Engineer: Let's start with the sequences. The target is the bacterial thiamine biosynthesis protein ThiS, a small sulfur-carrier protein.
Target ThiS: MDLFVNGVKETAEPCTIDQLVARKGLAPGALVVELNQQIIKQEQWSITPLKDGDRLELLSFVGGG
The binder is an antibody Fv, a VH paired with a VL.
Starting template: VH: QVQLVQSGAEVKKPGSSVKVSCKASGGSIRYYAISWVRQAPGQGLEWMGWIIPIADRTNYAQKFQGRVIITADESSNTAYMELNSLKSEDTAVYYCAKYSIKRIDFTRPPDNYDELIWGQGTMVTVSS VL: DIVLTQTPLSLPVSLGDQASISCRSSQSLLRSDGNNYLHWYLQKPGQSPKLLIYKASNRLSGVPDRFSGSGSGTDFTLKISRVEAEDLGVYFCSQEGEDASLTFGAGTKLELK

Folding the sequences together gives this model.
């Protein structure tokens, strides 16, 4: 499937948000995820599947992370 | 310019609670991480926790887990820290401080850093 | 929990002296991105802390070049090449966890002899 992550297209195997975060080596504790302009709370990442054409914004604390 | 203005000094009795406010101007609190840090007289700094309003998420230092409640009110652009079951050891200046939340740049290592913006501090005195 | 140990706790100086402050961490602060998440703050009397050095060695904009930070892993140093009156106060090192939690050292008071 094709995703847009922080405005950049990438090809990924089917996964959930938490699996994508882990594949990118990101620490979840200070990470904010926006999926298709909606903030997805951390407790929902493991039950949120990604689909072709999804747009993710991965945000963190500047200066903190 | 972003500024954080805190509520005034308070004198409290042991066993009571205090709620300190931290009002932001120059930006929306929704897009900040607001940390709370305290400093007892003549002593060092102690992190208490933070809130990320956009993600509806808090993180508390283990020492304060169960006694501290950090909240944000986006309509008033104000963060709050409530500390319960006060003891004399809780006498301190309480600071709020903010970080911005920004997009991760995967094409290069992070090479910039926002300075923490600190409130002016709120003295809380716990005495009989 | 990570413990930061600063030495010395008090550092008497004359103006123009070189000053050196140590911060030692109980665990490595070097992350997989190659950065050490160790920061240096100055707190002047009656003021909130101000950041000087982030990620061990990076001066914040507006911080004079007489301040330098060094070190990696567990051992870090802040140096001031020529102390000026405006440099007096308490210096704190801090570490930043992956969850943006903070730990502070006990502080080093830089004061006139």
């Amino acid at each position: 499937m094709d995703l847009f992550v922080n405005g950049v297209k990438e090809t990924a195997e089917p996964c959930t948000i938490d699996q994508l975060v882990a594949r990118k080596g990101l620490a979840p504790g200070a990470l904010v995820v926006e999926l298709n302009q909606q903030i997805i709370k951390q407790e929902q990442w493991s039950i949120t599947p990604l689909k072709d054409g999804d747009r993710l914004e991965l945000l963190s604390f500047v200066g903190g992370g | 310019q972003v500024q954080l203005v805190q509520s005034g000094a308070e004198v409290k009795k042991p066993g009571s609670s205090v709620k300190v406010s931290c009002k932001a101007s120059g930006g929306s609190i929704r897009y900040y991480a607001i940390s709370w840090v305290r400093q007892a007289p003549g002593q060092g700094l102690e992190w208490m926790g933070w809130i990320i309003p956009i993600a509806d998420r808090t993180n508390y230092a283990q020492k304060f887990q169960g006694r501290v409640i950090i909240t944000a009110d986006e309509s008033s652009n104000t963060a709050y820290m409530e500390l319960n079951s006060l003891k004399s050891e809780d006498t301190a200046v309480y600071y709020c401080a903010k970080y911005s939340i920004k997009r991760i740049d995967f094409t290069r290592p992070p090479d910039n850093y926002d300075e923490l913006i600190w409130g002016q501090g709120t003295m809380v005195t716990v005495s009989s | 929990d990570i413990v930061l140990t600063q030495t010395p706790l008090s550092l008497p100086v004359s103006l123009g002296d070189q000053a050196s402050i140590s911060c030692r961490s109980s665990q490595s602060l070097l992350r997989s991105d190659g950065n050490n998440y160790l920061h240096w703050y100055l707190q002047k009397p009656g003021q909130s802390p101000k950041l000087l050095i982030y990620k061990a060695s990076n001066r914040l904009s507006g911080v004079p070049d007489r301040f330098s930070g060094s070190g990696s892993g567990t051992d870090f140093t802040l140096k001031i090449s020529r102390v000026e009156a405006e440099d007096l106060g308490v210096y704190f090192c801090s570490q930043e966890g992956e969850d943006a939690s903070l730990t502070f050292g006990a502080g080093t008071k830089l004061e006139l002899k």
I mark binder residues H: or L: and number each chain sequentially, so these aren't Kabat numbers. Where does the binder sit?

Analyst: On the target's strand E57-S60, its C-terminal tail F61-G65, and nearby loops. CDR-H3 runs along the strand: H:K102 and H:I104 pair with it backbone to backbone, while H:R103 forms a salt bridge with target E57. CDR-H2 covers target V32, I39 and K41, and CDR-L3 lies near the tail and target A27 and G29. Every structure and binding effect we discuss is computed; plausible as they are, none has been measured.

Engineer: The first round is H:Y113D + H:D114E, late in CDR-H3. Y113 rests on target G63, and D114 only grazes the tail. What does swapping the ring for a charge do?

Analyst: No real change in predicted binding, so the template stays. D113 loses the contact with G63, and E114 still only grazes V62. A ring resting on a lone glycine may simply contribute little here.

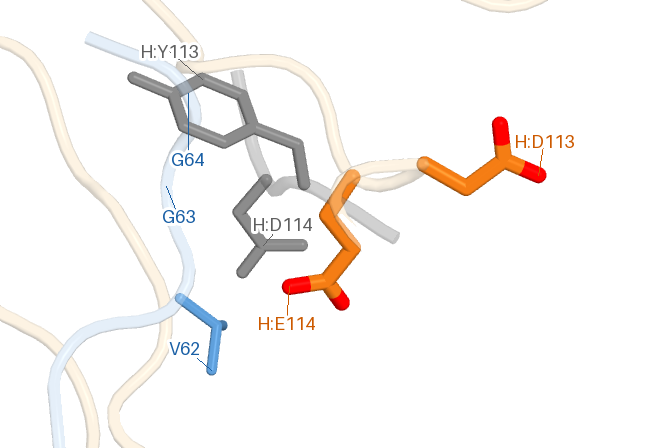
H:Y113D + H:D114E beside target V62, G63 and G64, with the old side chains gray, the new ones orange and the target's residues blue. Throughout, dashed lines are the polar contacts of just the one model drawn; the text goes by what most predictions agree on, which may be fewer bonds.

Engineer: Next, three replacements on the same template: H:A33F in CDR-H1, H:R57I in CDR-H2 and H:I101W in CDR-H3. A33 and I101 both touch target F61, and R57 hydrogen-bonds to the backbone of P28 and L31 and to Q42.

Analyst: This set is predicted to impair binding, and the template stays. The model isn't sure where the new side chains settle, so no new contacts can be read. One likely factor is that isoleucine can't replace arginine's hydrogen bonds, but the round doesn't separate the three.

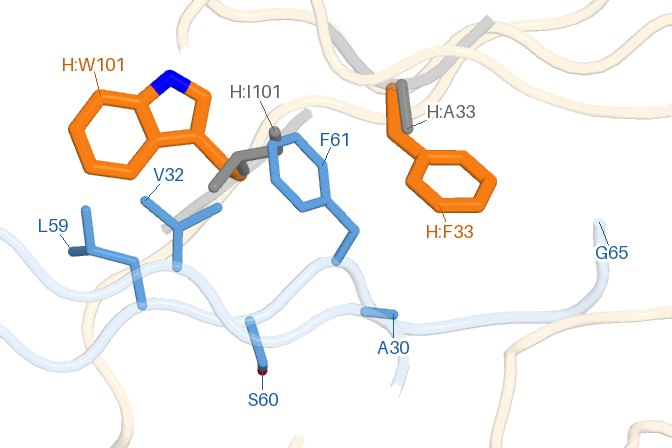
H:A33F and H:I101W, with target A30, V32, L59, S60, F61 and G65.

Engineer: Now a single change in CDR-L3, L:G97A. G97 has no steady contact with the target. Does an extra methyl matter?

Analyst: It scores level with the template, which is kept. A97 makes no steady contact either, which fits a neutral prediction.

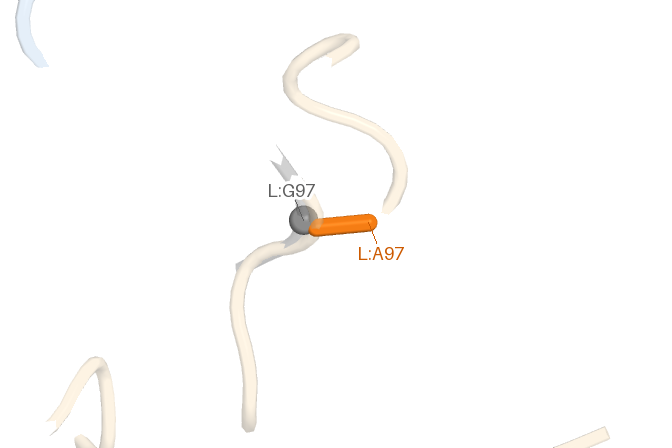
L:G97A, with no target residue close enough to be drawn.

Engineer: The following round pairs H:I54L in CDR-H2 with H:D111S in CDR-H3. I54 lies against target I39, while D111 touches nothing steadily.

Analyst: The pair scores above the template in predicted binding, so both replacements carry forward. The contacts don't say why: L54 still lies against I39, and S111 has no steady contact. Neither change can be credited alone.

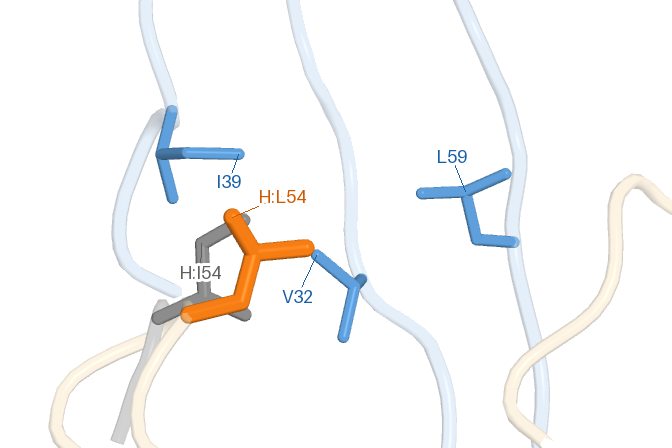
H:I54L, with target V32, I39 and L59.

Engineer: With L54 and S111 in place, H:Y113F returns to that late CDR-H3 position. It keeps the ring and drops the hydroxyl. Y113 now touches target V62 and G63.

Analyst: Predicted binding is about the same, and the template is unchanged. F113 rests on G63 and G64 instead. Since the tyrosine's hydroxyl has no hydrogen bond to the target in this template, losing it plausibly costs little.

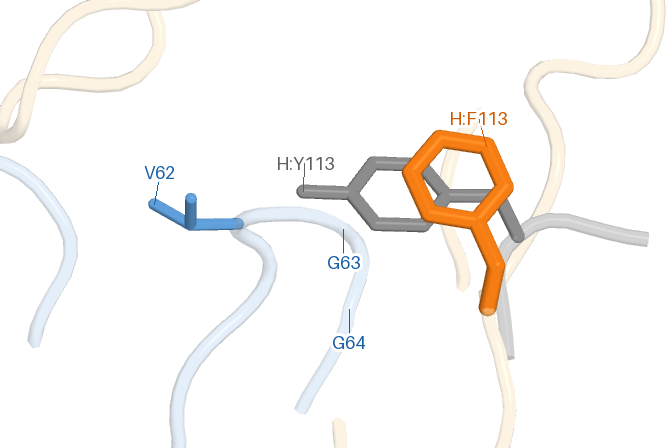
H:Y113F, with target V62, G63 and G64.

Engineer: Then L:A100G, in CDR-L3. A100's methyl sits against target F61. Is that worth keeping?

Analyst: The version without it is predicted to bind more tightly, and G100 joins the template. It only skims A30, F61 and V62, but neighbors gain contacts: H:W50 with target A30, H:I101 with S60 and L:Y37 with G63. The smaller residue may let the surrounding side chains sit closer.

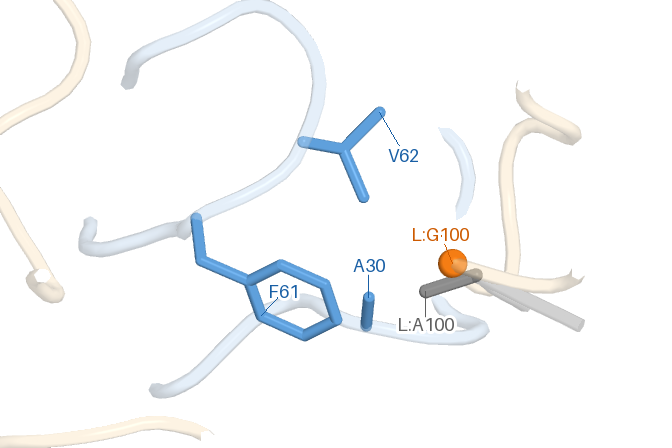
L:A100G, with target A30, F61 and V62.

Engineer: On that template, H:I52V + H:S111V + L:Y37I. I52, in CDR-H2, touches target V32 and F61. S111 now hydrogen-bonds to the backbone of G64, and Y37, in CDR-L1, lies against G63.

Analyst: The predicted effect is strongly negative, and all three are dropped. V52 keeps F61 but loses V32, V111 has no steady contact, and I37 only skims the tail. Valine can't form the serine's side-chain hydrogen bond, which may be part of the loss, though the three can't be told apart.

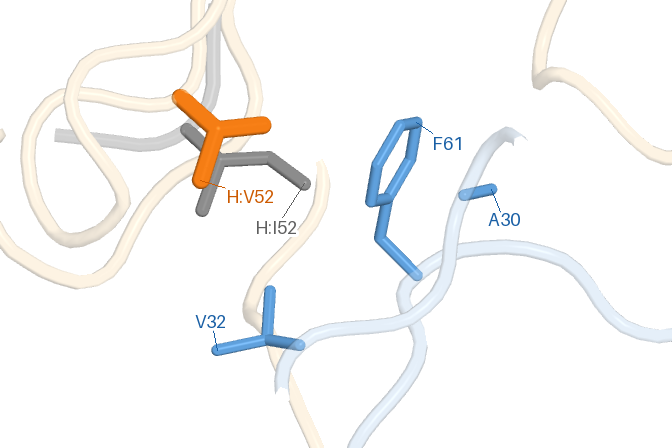
H:I52V, with target A30, V32 and F61.

Engineer: The next three are H:S100D + H:I101L in CDR-H3, and L:G97A again. S100 and G97 are only at the edge of contact, whereas I101 touches target L59 and S60.

Analyst: Together they are predicted to improve binding, and all three enter the template. L101 keeps both contacts and adds V32, while D100 and A97 stay at the edge. Leucine's different branching may suit this greasy patch better, but that is only an inference from a combined round. L:G97A alone was neutral on an earlier template.

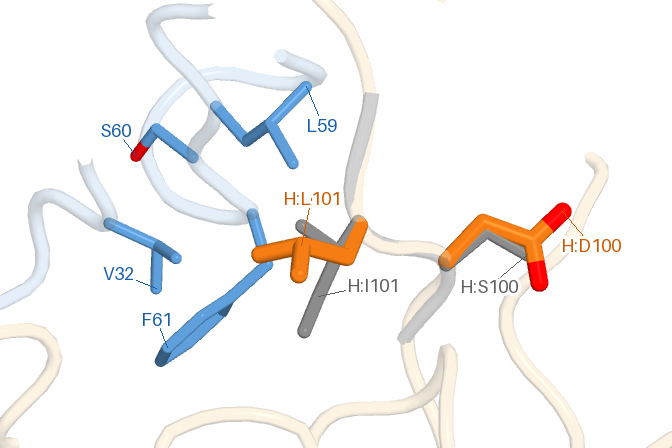
H:S100D and H:I101L, with target V32, L59, S60 and F61.

Engineer: Now H:I104M in CDR-H3, with L:G100R in CDR-L3. I104 touches target L26, L58, L59 and S60 and makes backbone hydrogen bonds to N6 and L58. Could arginine find new partners?

Analyst: It does, yet the pair scores below the template in predicted binding and is not kept. R100 touches A30 and F61 and hydrogen-bonds to S60 and the backbone of F61. M104 keeps its backbone bonds but loses L26, and L:Y37 and L:K55 lose G63. The bulky arginine may disturb its neighbors, though methionine could share the blame.

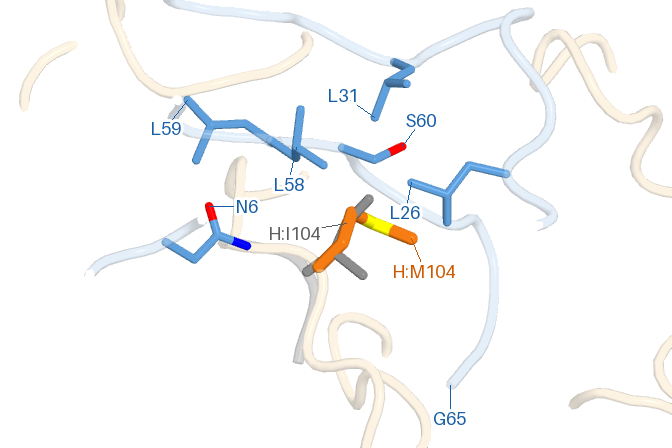
H:I104M, with target N6, L26, L31, L58, L59, S60 and G65.

Engineer: Next comes H:R57Y in CDR-H2, with L:E96S + L:A97W in CDR-L3. R57 hydrogen-bonds to the backbone of P28, G29 and L31 and to Q42. E96 bonds to the backbone of G63, and A97 is at the edge.

Analyst: This version is predicted to bind much more weakly, and the template stands. Y57 rests on V32 and K41 without any of the arginine's hydrogen bonds, S96 keeps only a touch on G63, and W97 finds no steady contact. The whole pose shifts as well. Lost polar contacts are a reasonable suspect, but no single replacement can be blamed.

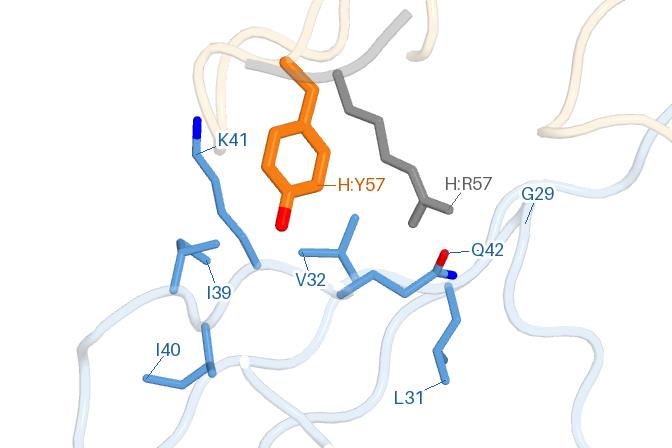
H:R57Y, with target G29, L31, V32, I39, I40, K41 and Q42.

Engineer: A single change follows: H:R108P in CDR-H3, where R108 has no steady contact with the target.

Analyst: The prediction hardly moves, and the template remains. P108 is also clear of the target. Nearby, H:F106 loses its contact with L58, with no visible penalty.

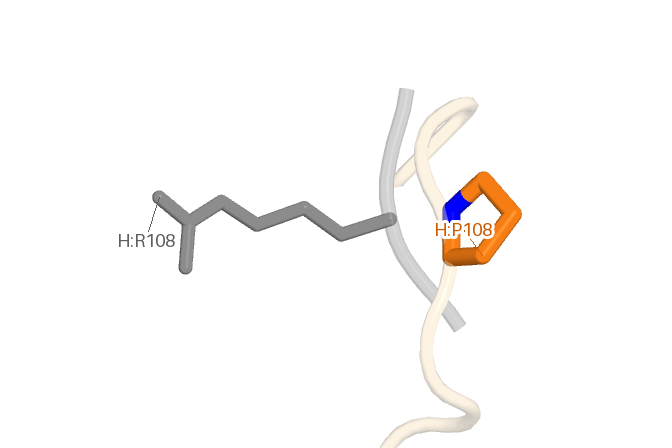
H:R108P, with no target residue close enough to be drawn.

Engineer: Now H:A33W in CDR-H1 with H:R103M + H:D105N in CDR-H3. A33 touches target F61, R103 holds E57 and the backbone of N6, and D105 skims G65.

Analyst: The predicted effect is heavily negative, and none is adopted. W33 still reaches F61 and adds A30, but M103 keeps only a contact with N6. Uncharged methionine can't form the salt bridge with E57, which is a likely contributor, though the round doesn't isolate it.

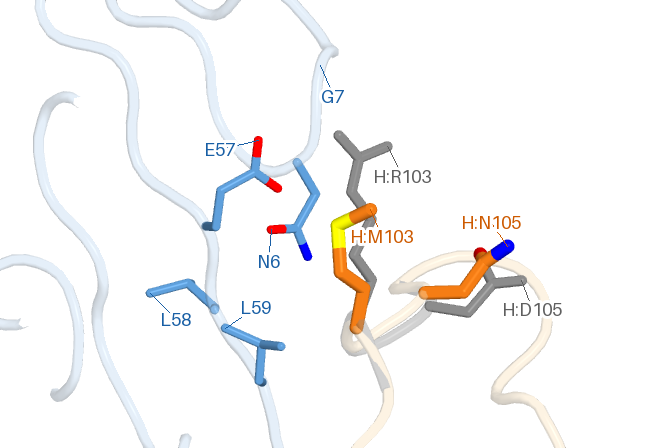
H:R103M and H:D105N, with target N6, G7, E57, L58 and L59.

Engineer: Three glycines next: H:Y113G in CDR-H3, L:K55G in CDR-L2 and L:E96G in CDR-L3. In the template, all three side chains hydrogen-bond to the backbone of target G63, and Y113 also bonds to that of G64.

Analyst: Binding is predicted to be impaired, so the template holds. None of the three glycines keeps a steady contact. Without side chains they can't make those hydrogen bonds, which probably matters in sum, but the share of each is unknown.

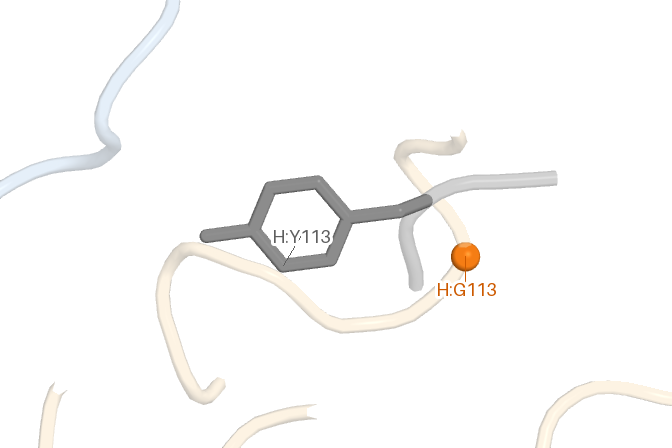
H:Y113G, with the old binder laid onto the new pose and no target residue close enough to be drawn.

Engineer: Then H:D56G in CDR-H2 with H:Y99E in CDR-H3. D56 forms a salt bridge with target K41, and Y99 rests on F61.

Analyst: The pair is predicted to bind more weakly and is set aside. G56 has no steady contact, while E99 still touches F61. Losing the charge pair with K41 may be one cause, but a charged residue against F61 could be another.

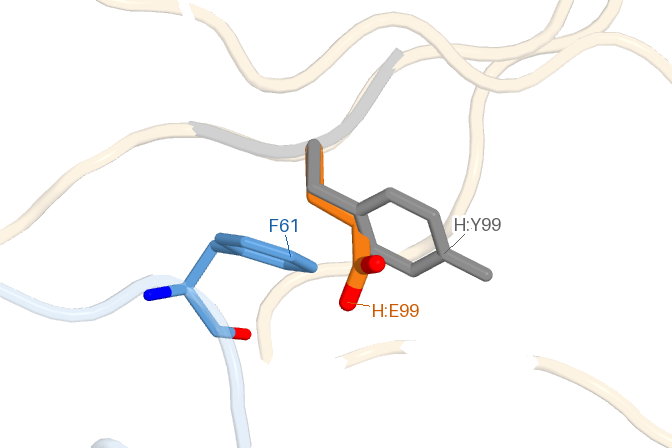
H:Y99E, with target F61.

Engineer: And H:D105N + H:E115S, both in CDR-H3? D105 skims target G65, and E115 has no steady contact.

Analyst: Predicted binding is level with the template, so neither is adopted. N105 still skims G65, and S115 stays clear. Other contacts trade places: H:Y113 loses its hydrogen bonds to G63 and G64, while H:N112 gains bonds to F61 and G64. These may roughly offset each other.

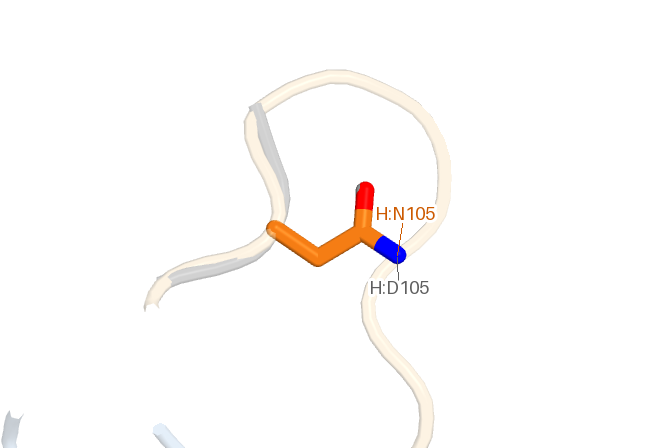
H:D105N, with no target residue close enough to be drawn.

Engineer: So which design stands at the end?

Analyst: The template with H:I54L, H:D111S, L:A100G, H:S100D, H:I101L and L:G97A. It is predicted to bind far better than the starting Fv.
Final design: VH: QVQLVQSGAEVKKPGSSVKVSCKASGGSIRYYAISWVRQAPGQGLEWMGWIIPLADRTNYAQKFQGRVIITADESSNTAYMELNSLKSEDTAVYYCAKYDLKRIDFTRPPSNYDELIWGQGTMVTVSS VL: DIVLTQTPLSLPVSLGDQASISCRSSQSLLRSDGNNYLHWYLQKPGQSPKLLIYKASNRLSGVPDRFSGSGSGTDFTLKISRVEAEDLGVYFCSQEAEDGSLTFGAGTKLELK

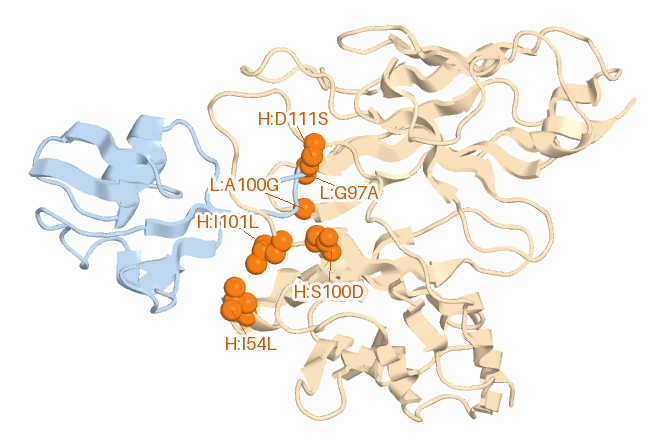
The whole final complex, with the target pale blue, the binder pale orange and the side chains that differ from the start shown as orange spheres.

Engineer: What does this target want from a binder?

Analyst: The predictions favor a CDR-H3 that pairs with the target's edge strand through H:K102 and H:I104, with greasy side chains at H:101, H:104 and H:106 over L26, L58 and L59. Leucine at H:101 and H:54 appears only in improved combinations, so its own share is unproven.

They also favor keeping the charged and polar anchors: H:R103 for E57, H:D56 for K41 and H:R57 for the P28-L31 backbone and Q42. Every round that removes one is predicted to be worse, but always alongside other changes.

At the glycine tail, L:Y37, L:K55 and L:E96 supply contacts worth keeping, with the same caution. H:113 is more forgiving: phenylalanine alone is neutral, as is aspartate paired with H:D114E. L:100 is the clearest single result, with glycine favored over alanine; arginine there falls in a weaker pair.

What to avoid, as far as the predictions go, is trading the anchors for uncharged side chains, stripping several tail contacts at once, or assuming that more contacts mean tighter binding. The arginine at L:100 gains several, and its round still scores lower.